Designing a minibinder against a Micrococcales N-acetyltransferase

An aspartate just past the end of a strand is the most distinctive residue at this site on a Micrococcales N-acetyltransferase: two arginines of our 93-residue starting minibinder converge on it. Every structure and outcome here is a computer prediction, and none comes from an experiment.

Target sequence: MSTDTTGVQISNHAAESRYVATLDGHPVGTAAYERSDGSITFTHTVVDPGVEGHGVGSTLIRYALDDAREQHLAVVPQCEFVAALIEDHPEYKALTA

Starting binder: SRRRLRRFERALEELLARAREVLERGEGRRELKRAYNALADNTVGKRELYEASPTFRALMRRVIEGRPIPPGSPEFVEALERALREVRAYLAR

The aspartate is target D48, and its partners are binder R57 and R61. Beside them, binder I64 lies across two target strands, at P27 to G29 and V46 to V47. Farther along, binder N37 and D41 meet target H44. Mutations are always in the binder, and each variant is compared with the reference, the best design so far.

1. G45->S, Y50->L and I64->A together are predicted to weaken binding greatly. In helix 4, alanine still reaches target V46, V47 and D48 and forms a backbone hydrogen bond with G29, but loses isoleucine's contacts with R18, P27 and V28. L50 still touches target P49, while S45, in a loop, has no steady partner. Lost coverage of the strands is a plausible cause, though the three mutations cannot be separated.

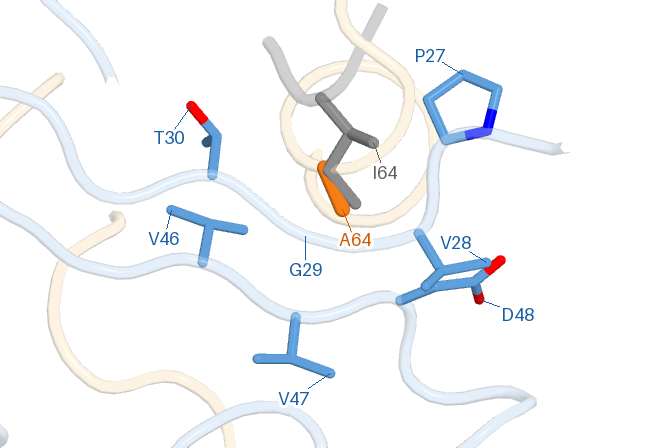
I64->A beside target P27, V28, V46 and D48, with the old side chain gray, the new one orange and target residues blue. Throughout, dashed lines are the polar contacts of just the one model drawn; the discussion ignores those that don't recur across predictions.

2. With N37->S, D41->N and T43->A, all in helix 2, predicted affinity is higher. S37 keeps a hydrogen bond to target H44 and also packs against it. N41 removes a negative charge near target E80 and hydrogen-bonds to the backbone of target T43 and T45. Binder position 43 has no steady contact before or after. This variant becomes the reference, with all three mutations.

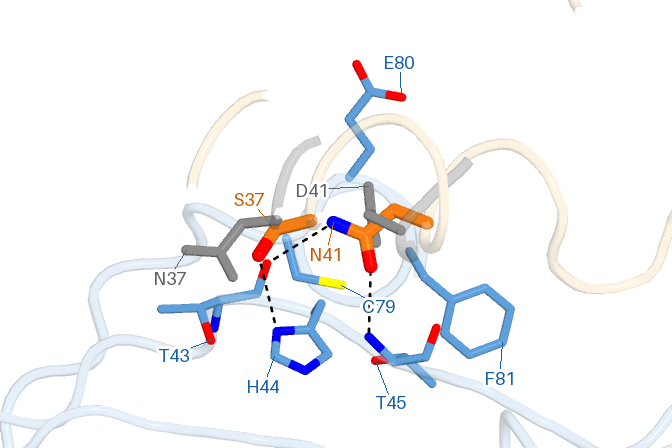
D41->N and N37->S near target T43, H44, T45 and E80.

3. The reversion S37->N is expected to give a weaker binder. Asparagine still hydrogen-bonds to target H44 but does not pack on it, and new contacts from binder K33 and A40 do not compensate. The smaller serine probably fits better against the histidine ring.

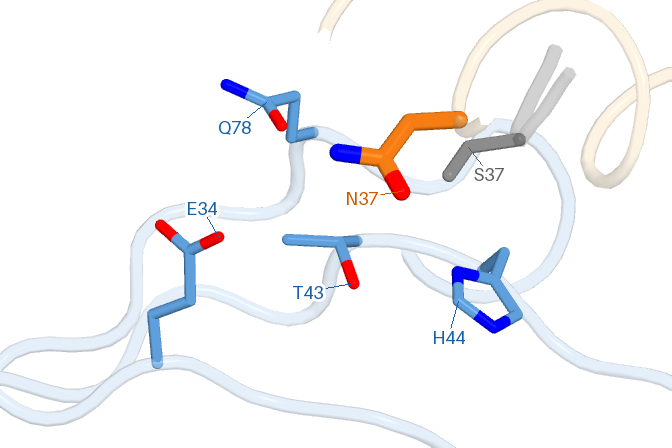
S37->N with target T43 and H44.

4. Combining R34->A, R57->Y and Y90->A lowers predicted affinity. Tyrosine at 57, in helix 4, stays against target D48 and P49, but offers a neutral hydrogen bond in place of a salt bridge. Binder S37 also loses target H44. R34 only grazes target Q78 in the reference, and Y90 has no steady contact, so the losses at 57 and 37 are the more visible suspects.

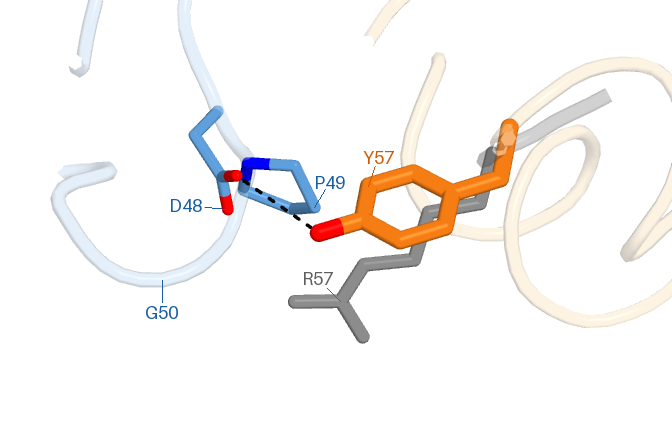
R57->Y next to target D48 and P49.

5. L49->D is predicted to weaken binding severely, and the model cannot place the binder with confidence. This helix 3 leucine has no steady target contact, so interface contacts do not explain the result. It may support the binder's own fold, a job poorly suited to a charged side chain.

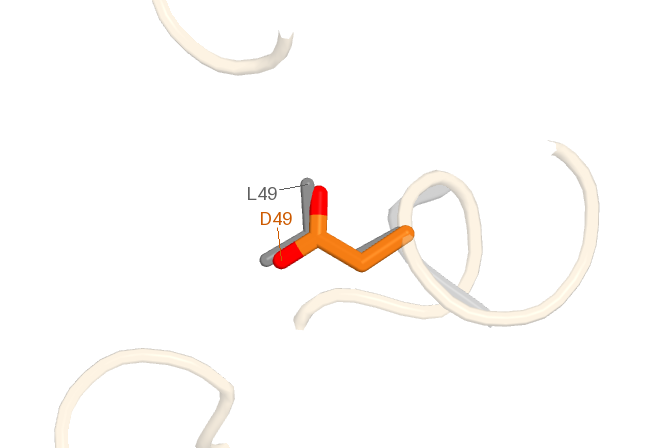
L49->D overlaid on the reference pose, with no target residue near enough to draw.

6. For the reversion N41->D, predicted affinity is lower. Aspartate hydrogen-bonds to the backbone of target T45 and E80, but gives up the bond to target T43 and the packing on H44. A neutral amide likely suits this spot because it can both donate and accept hydrogen bonds, without bringing a negative charge toward E80.

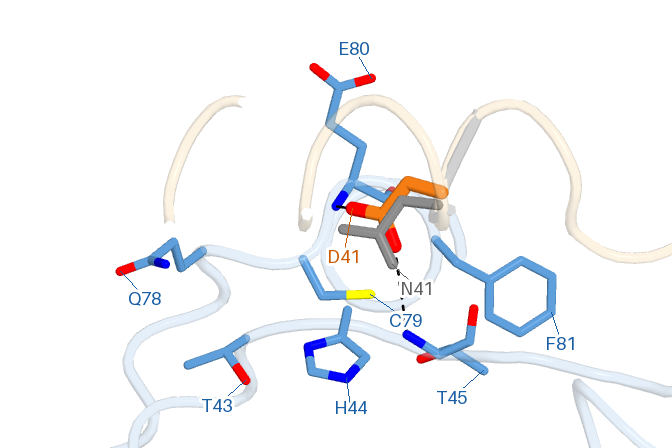
N41->D among target T43, H44, T45 and E80.

7. Y50->E is expected to make a much weaker binder. Both side chains reach target P49 from helix 3, but binder R57 now loses its own contact with that proline. Aromatic rings stack well on proline, and a flexible, charged glutamate is probably a poor substitute, especially near the acidic target D48.

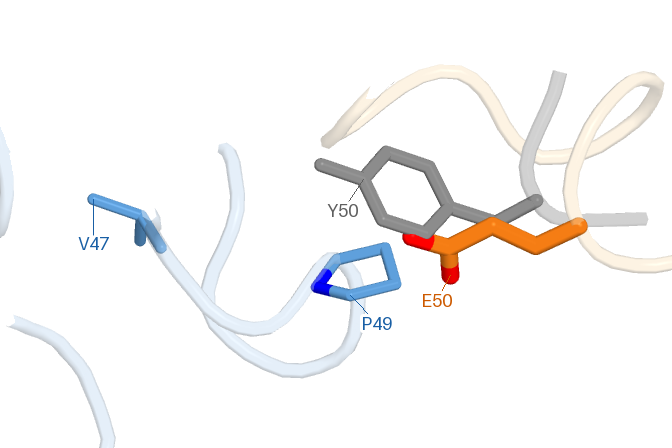
Y50->E with target V47 and P49.

8. Y50->W leaves predicted affinity about the same. The larger ring spreads over target V46, V47, D48 and P49. Meanwhile binder R57 loses both D48 and P49, and binder I64 loses V47. Gains and losses appear to cancel, and the reference keeps tyrosine.

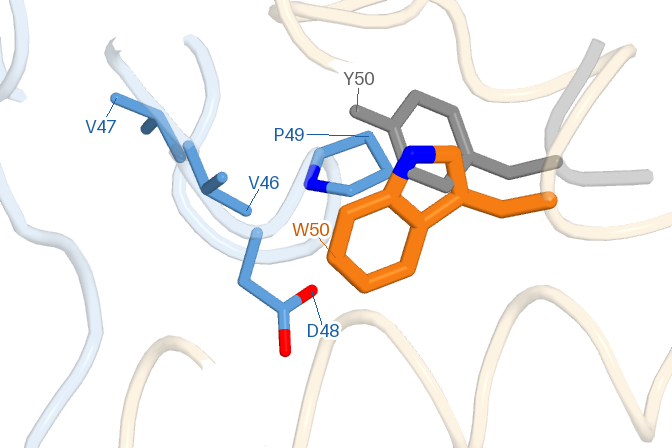
W50, from Y50->W, along target V46 to P49.

9. Predicted affinity falls sharply with E65->S. Either side chain, in helix 4, only brushes target R18, and the one bond lost is from binder R61 to the backbone of target P27. The contacts explain little of so large an effect. Glutamate may help through longer-range attraction to R18, or by stabilizing its own helix.

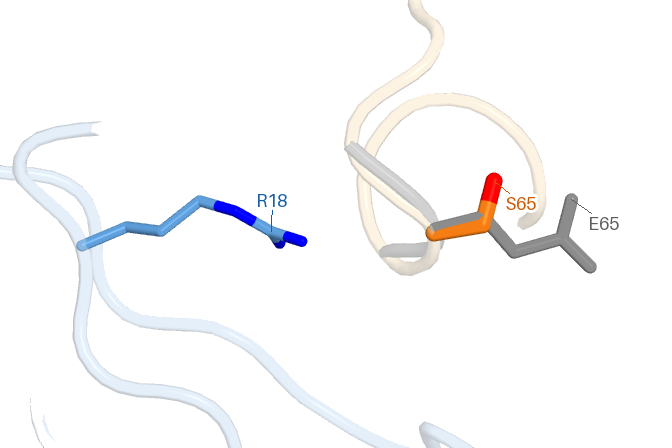
E65->S near target R18.

10. R30->E, V44->L and P68->G together yield a much weaker predicted binder, with no reliable docked arrangement. In the reference, the loop residue V44 touches target F81, while R30 and P68 have no steady target contacts. A charge reversal in helix 2 or a more flexible loop at 68 could disturb the binder, but this variant cannot assign the blame.

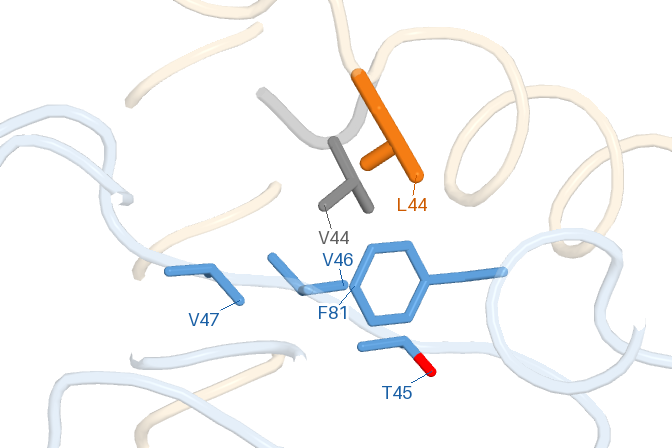
V44->L overlaid on the reference pose, near target T45, V47 and F81.

11. N41->G, R61->E and E65->M are predicted to weaken binding substantially. Glycine gives up the hydrogen bonds of N41 to the target backbone, and binder S37 loses target H44. E61 loses both target P27 and D48, putting an acid where a base faced the aspartate. M65 picks up packing on P27, apparently too little to offset the rest.

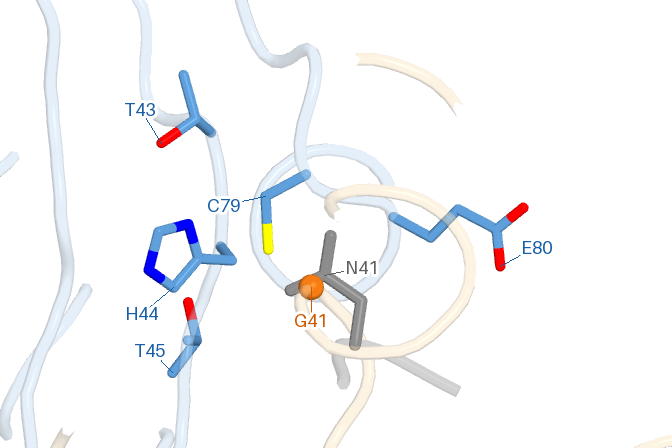
N41->G beside target H44, T45, C79 and E80.

12. With R34->Q, R47->Q and R57->K, predicted affinity is far lower. Q47, in helix 3, rests on target P49 but loses arginine's hydrogen bond to that residue's backbone and its salt bridge to target E52. K57 keeps the positive charge yet makes no steady contact, and Q34 makes none either. Losing two salt bridges to the same acidic loop is a likely cause.

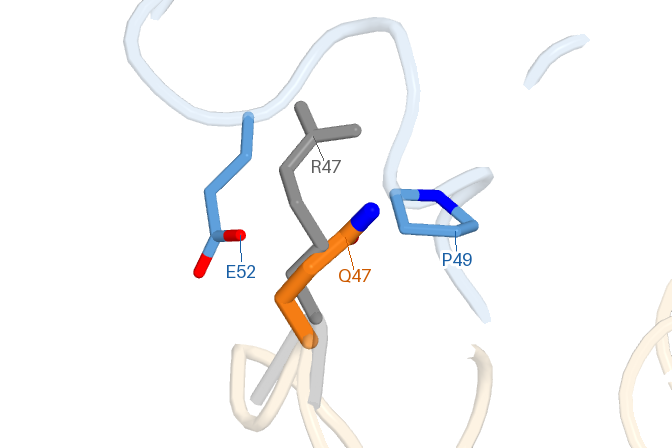
R47->Q facing target P49 and E52.

13. V44->L alone is predicted to strengthen binding. Where valine touches only target F81, the longer leucine also reaches T45 and V47, apparently filling a largely nonpolar recess between strand and helix. This variant is the new reference. The failure of variant 10 therefore seems to lie with its other mutations, or with the combination.

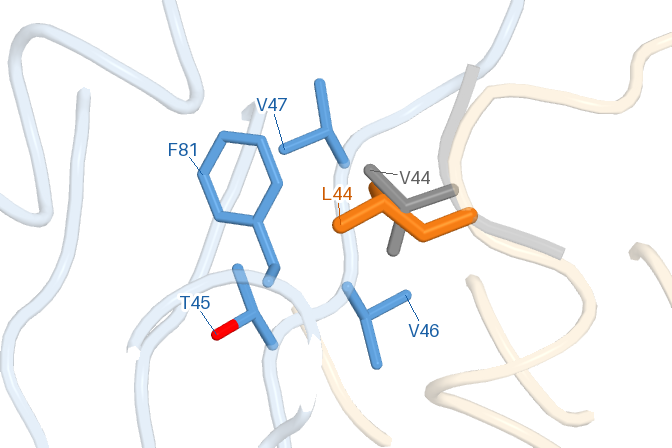
V44->L against target T45, V47 and F81.

14. S37->Y, R57->T and I64->L give what is expected to be a far weaker binder. Y37 packs on target T43 and H44 without the hydrogen bond, and the short T57 loses target D48 and P49. L64 shifts toward target T30, leaving R18, P27 and V47. Three parts of the interface change at once, so no single loss can be held responsible.

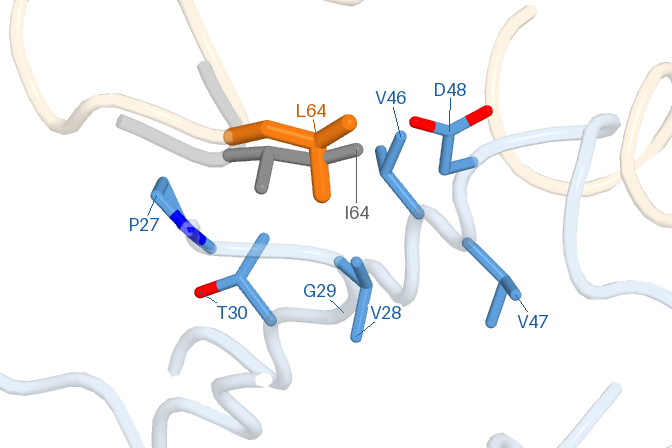
I64->L over target P27 to T30 and V46 to D48.

15. Predicted affinity drops with R34->M, L44->F and E65->D. M34 loses the packing that R34 makes on target Q78 in this reference. F44 touches the same three target residues as leucine, so its bulk brings no new partner, and D65 only skims target R18 and P27. The contacts do not single out a cause.

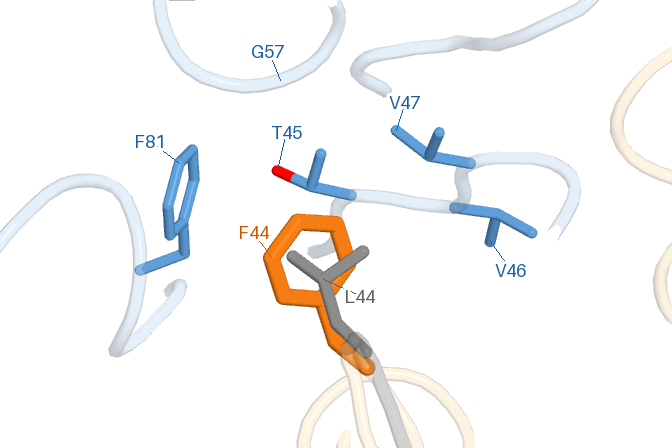
L44->F with target T45, V47 and F81.

16. R61->Q has essentially no effect on predicted affinity, and the reference keeps arginine. Glutamine loses the salt bridge to target D48 and the hydrogen bond to the P27 backbone, barely reaching either residue. Those bonds evidently add little, perhaps because binder R57 also pairs with D48. Their loss alone is thus unlikely to explain variants 9 or 11.

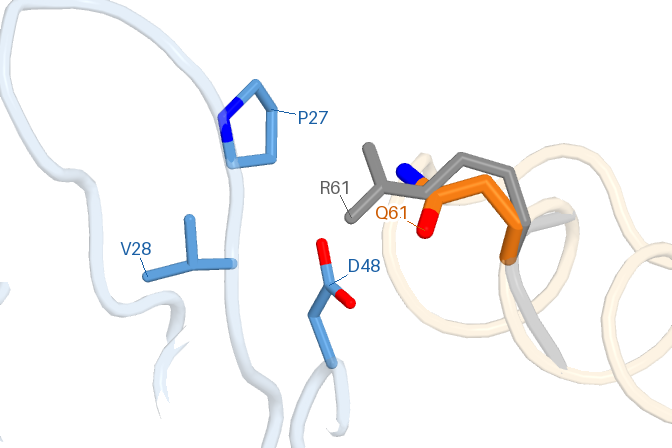
R61->Q near target P27 and D48.

17. Y50->F is predicted to weaken binding. The ring still packs on target P49, so the contacts do not show why. Since tryptophan is tolerated while phenylalanine and glutamate are not, the position may prefer an aromatic ring that also carries a polar group.

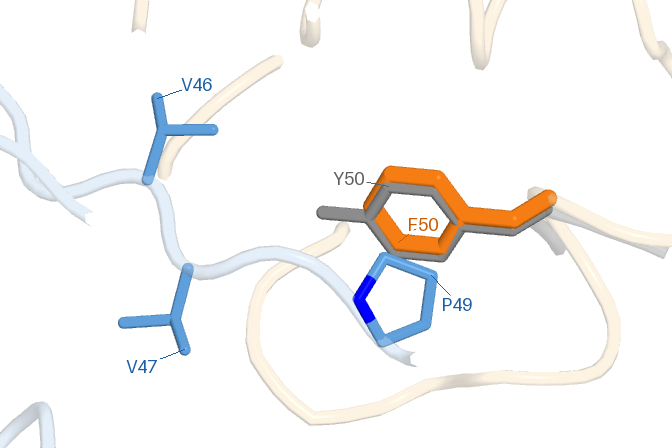
Y50->F beside target V46, V47 and P49.

The best design overall is variant 13, which carries N37->S, D41->N, T43->A and V44->L. Its interface is modelled with confidence, and its predicted affinity is far higher than that of the starting binder.

Final binder: SRRRLRRFERALEELLARAREVLERGEGRRELKRAYSALANNALGKRELYEASPTFRALMRRVIEGRPIPPGSPEFVEALERALREVRAYLAR

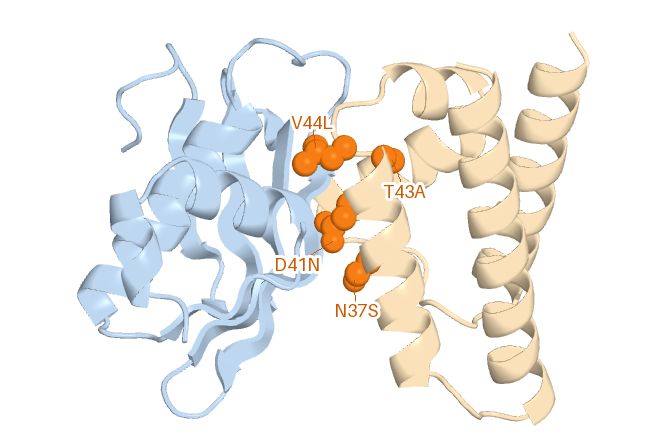
The final complex, with the target pale blue, the binder pale orange and the side chains that differ from the start as orange spheres.

What does this target want? Around target H44, the predictions favor a small hydrogen-bonding serine at binder position 37 and a neutral asparagine at 41. They favor leucine at 44, against target T45, V47 and F81, and tyrosine or tryptophan at 50, against target P49. Binder R47 and R57 pair with target E52 and D48, and I64 spans the two strands. These three look worth keeping, though they were changed only alongside other mutations. R61 can give way to glutamine.

The predictions argue against acids at binder positions 41, 49 and 50, and against phenylalanine at 50. They also favor retaining binder L49 and E65, which appear to matter despite making little or no contact with the target.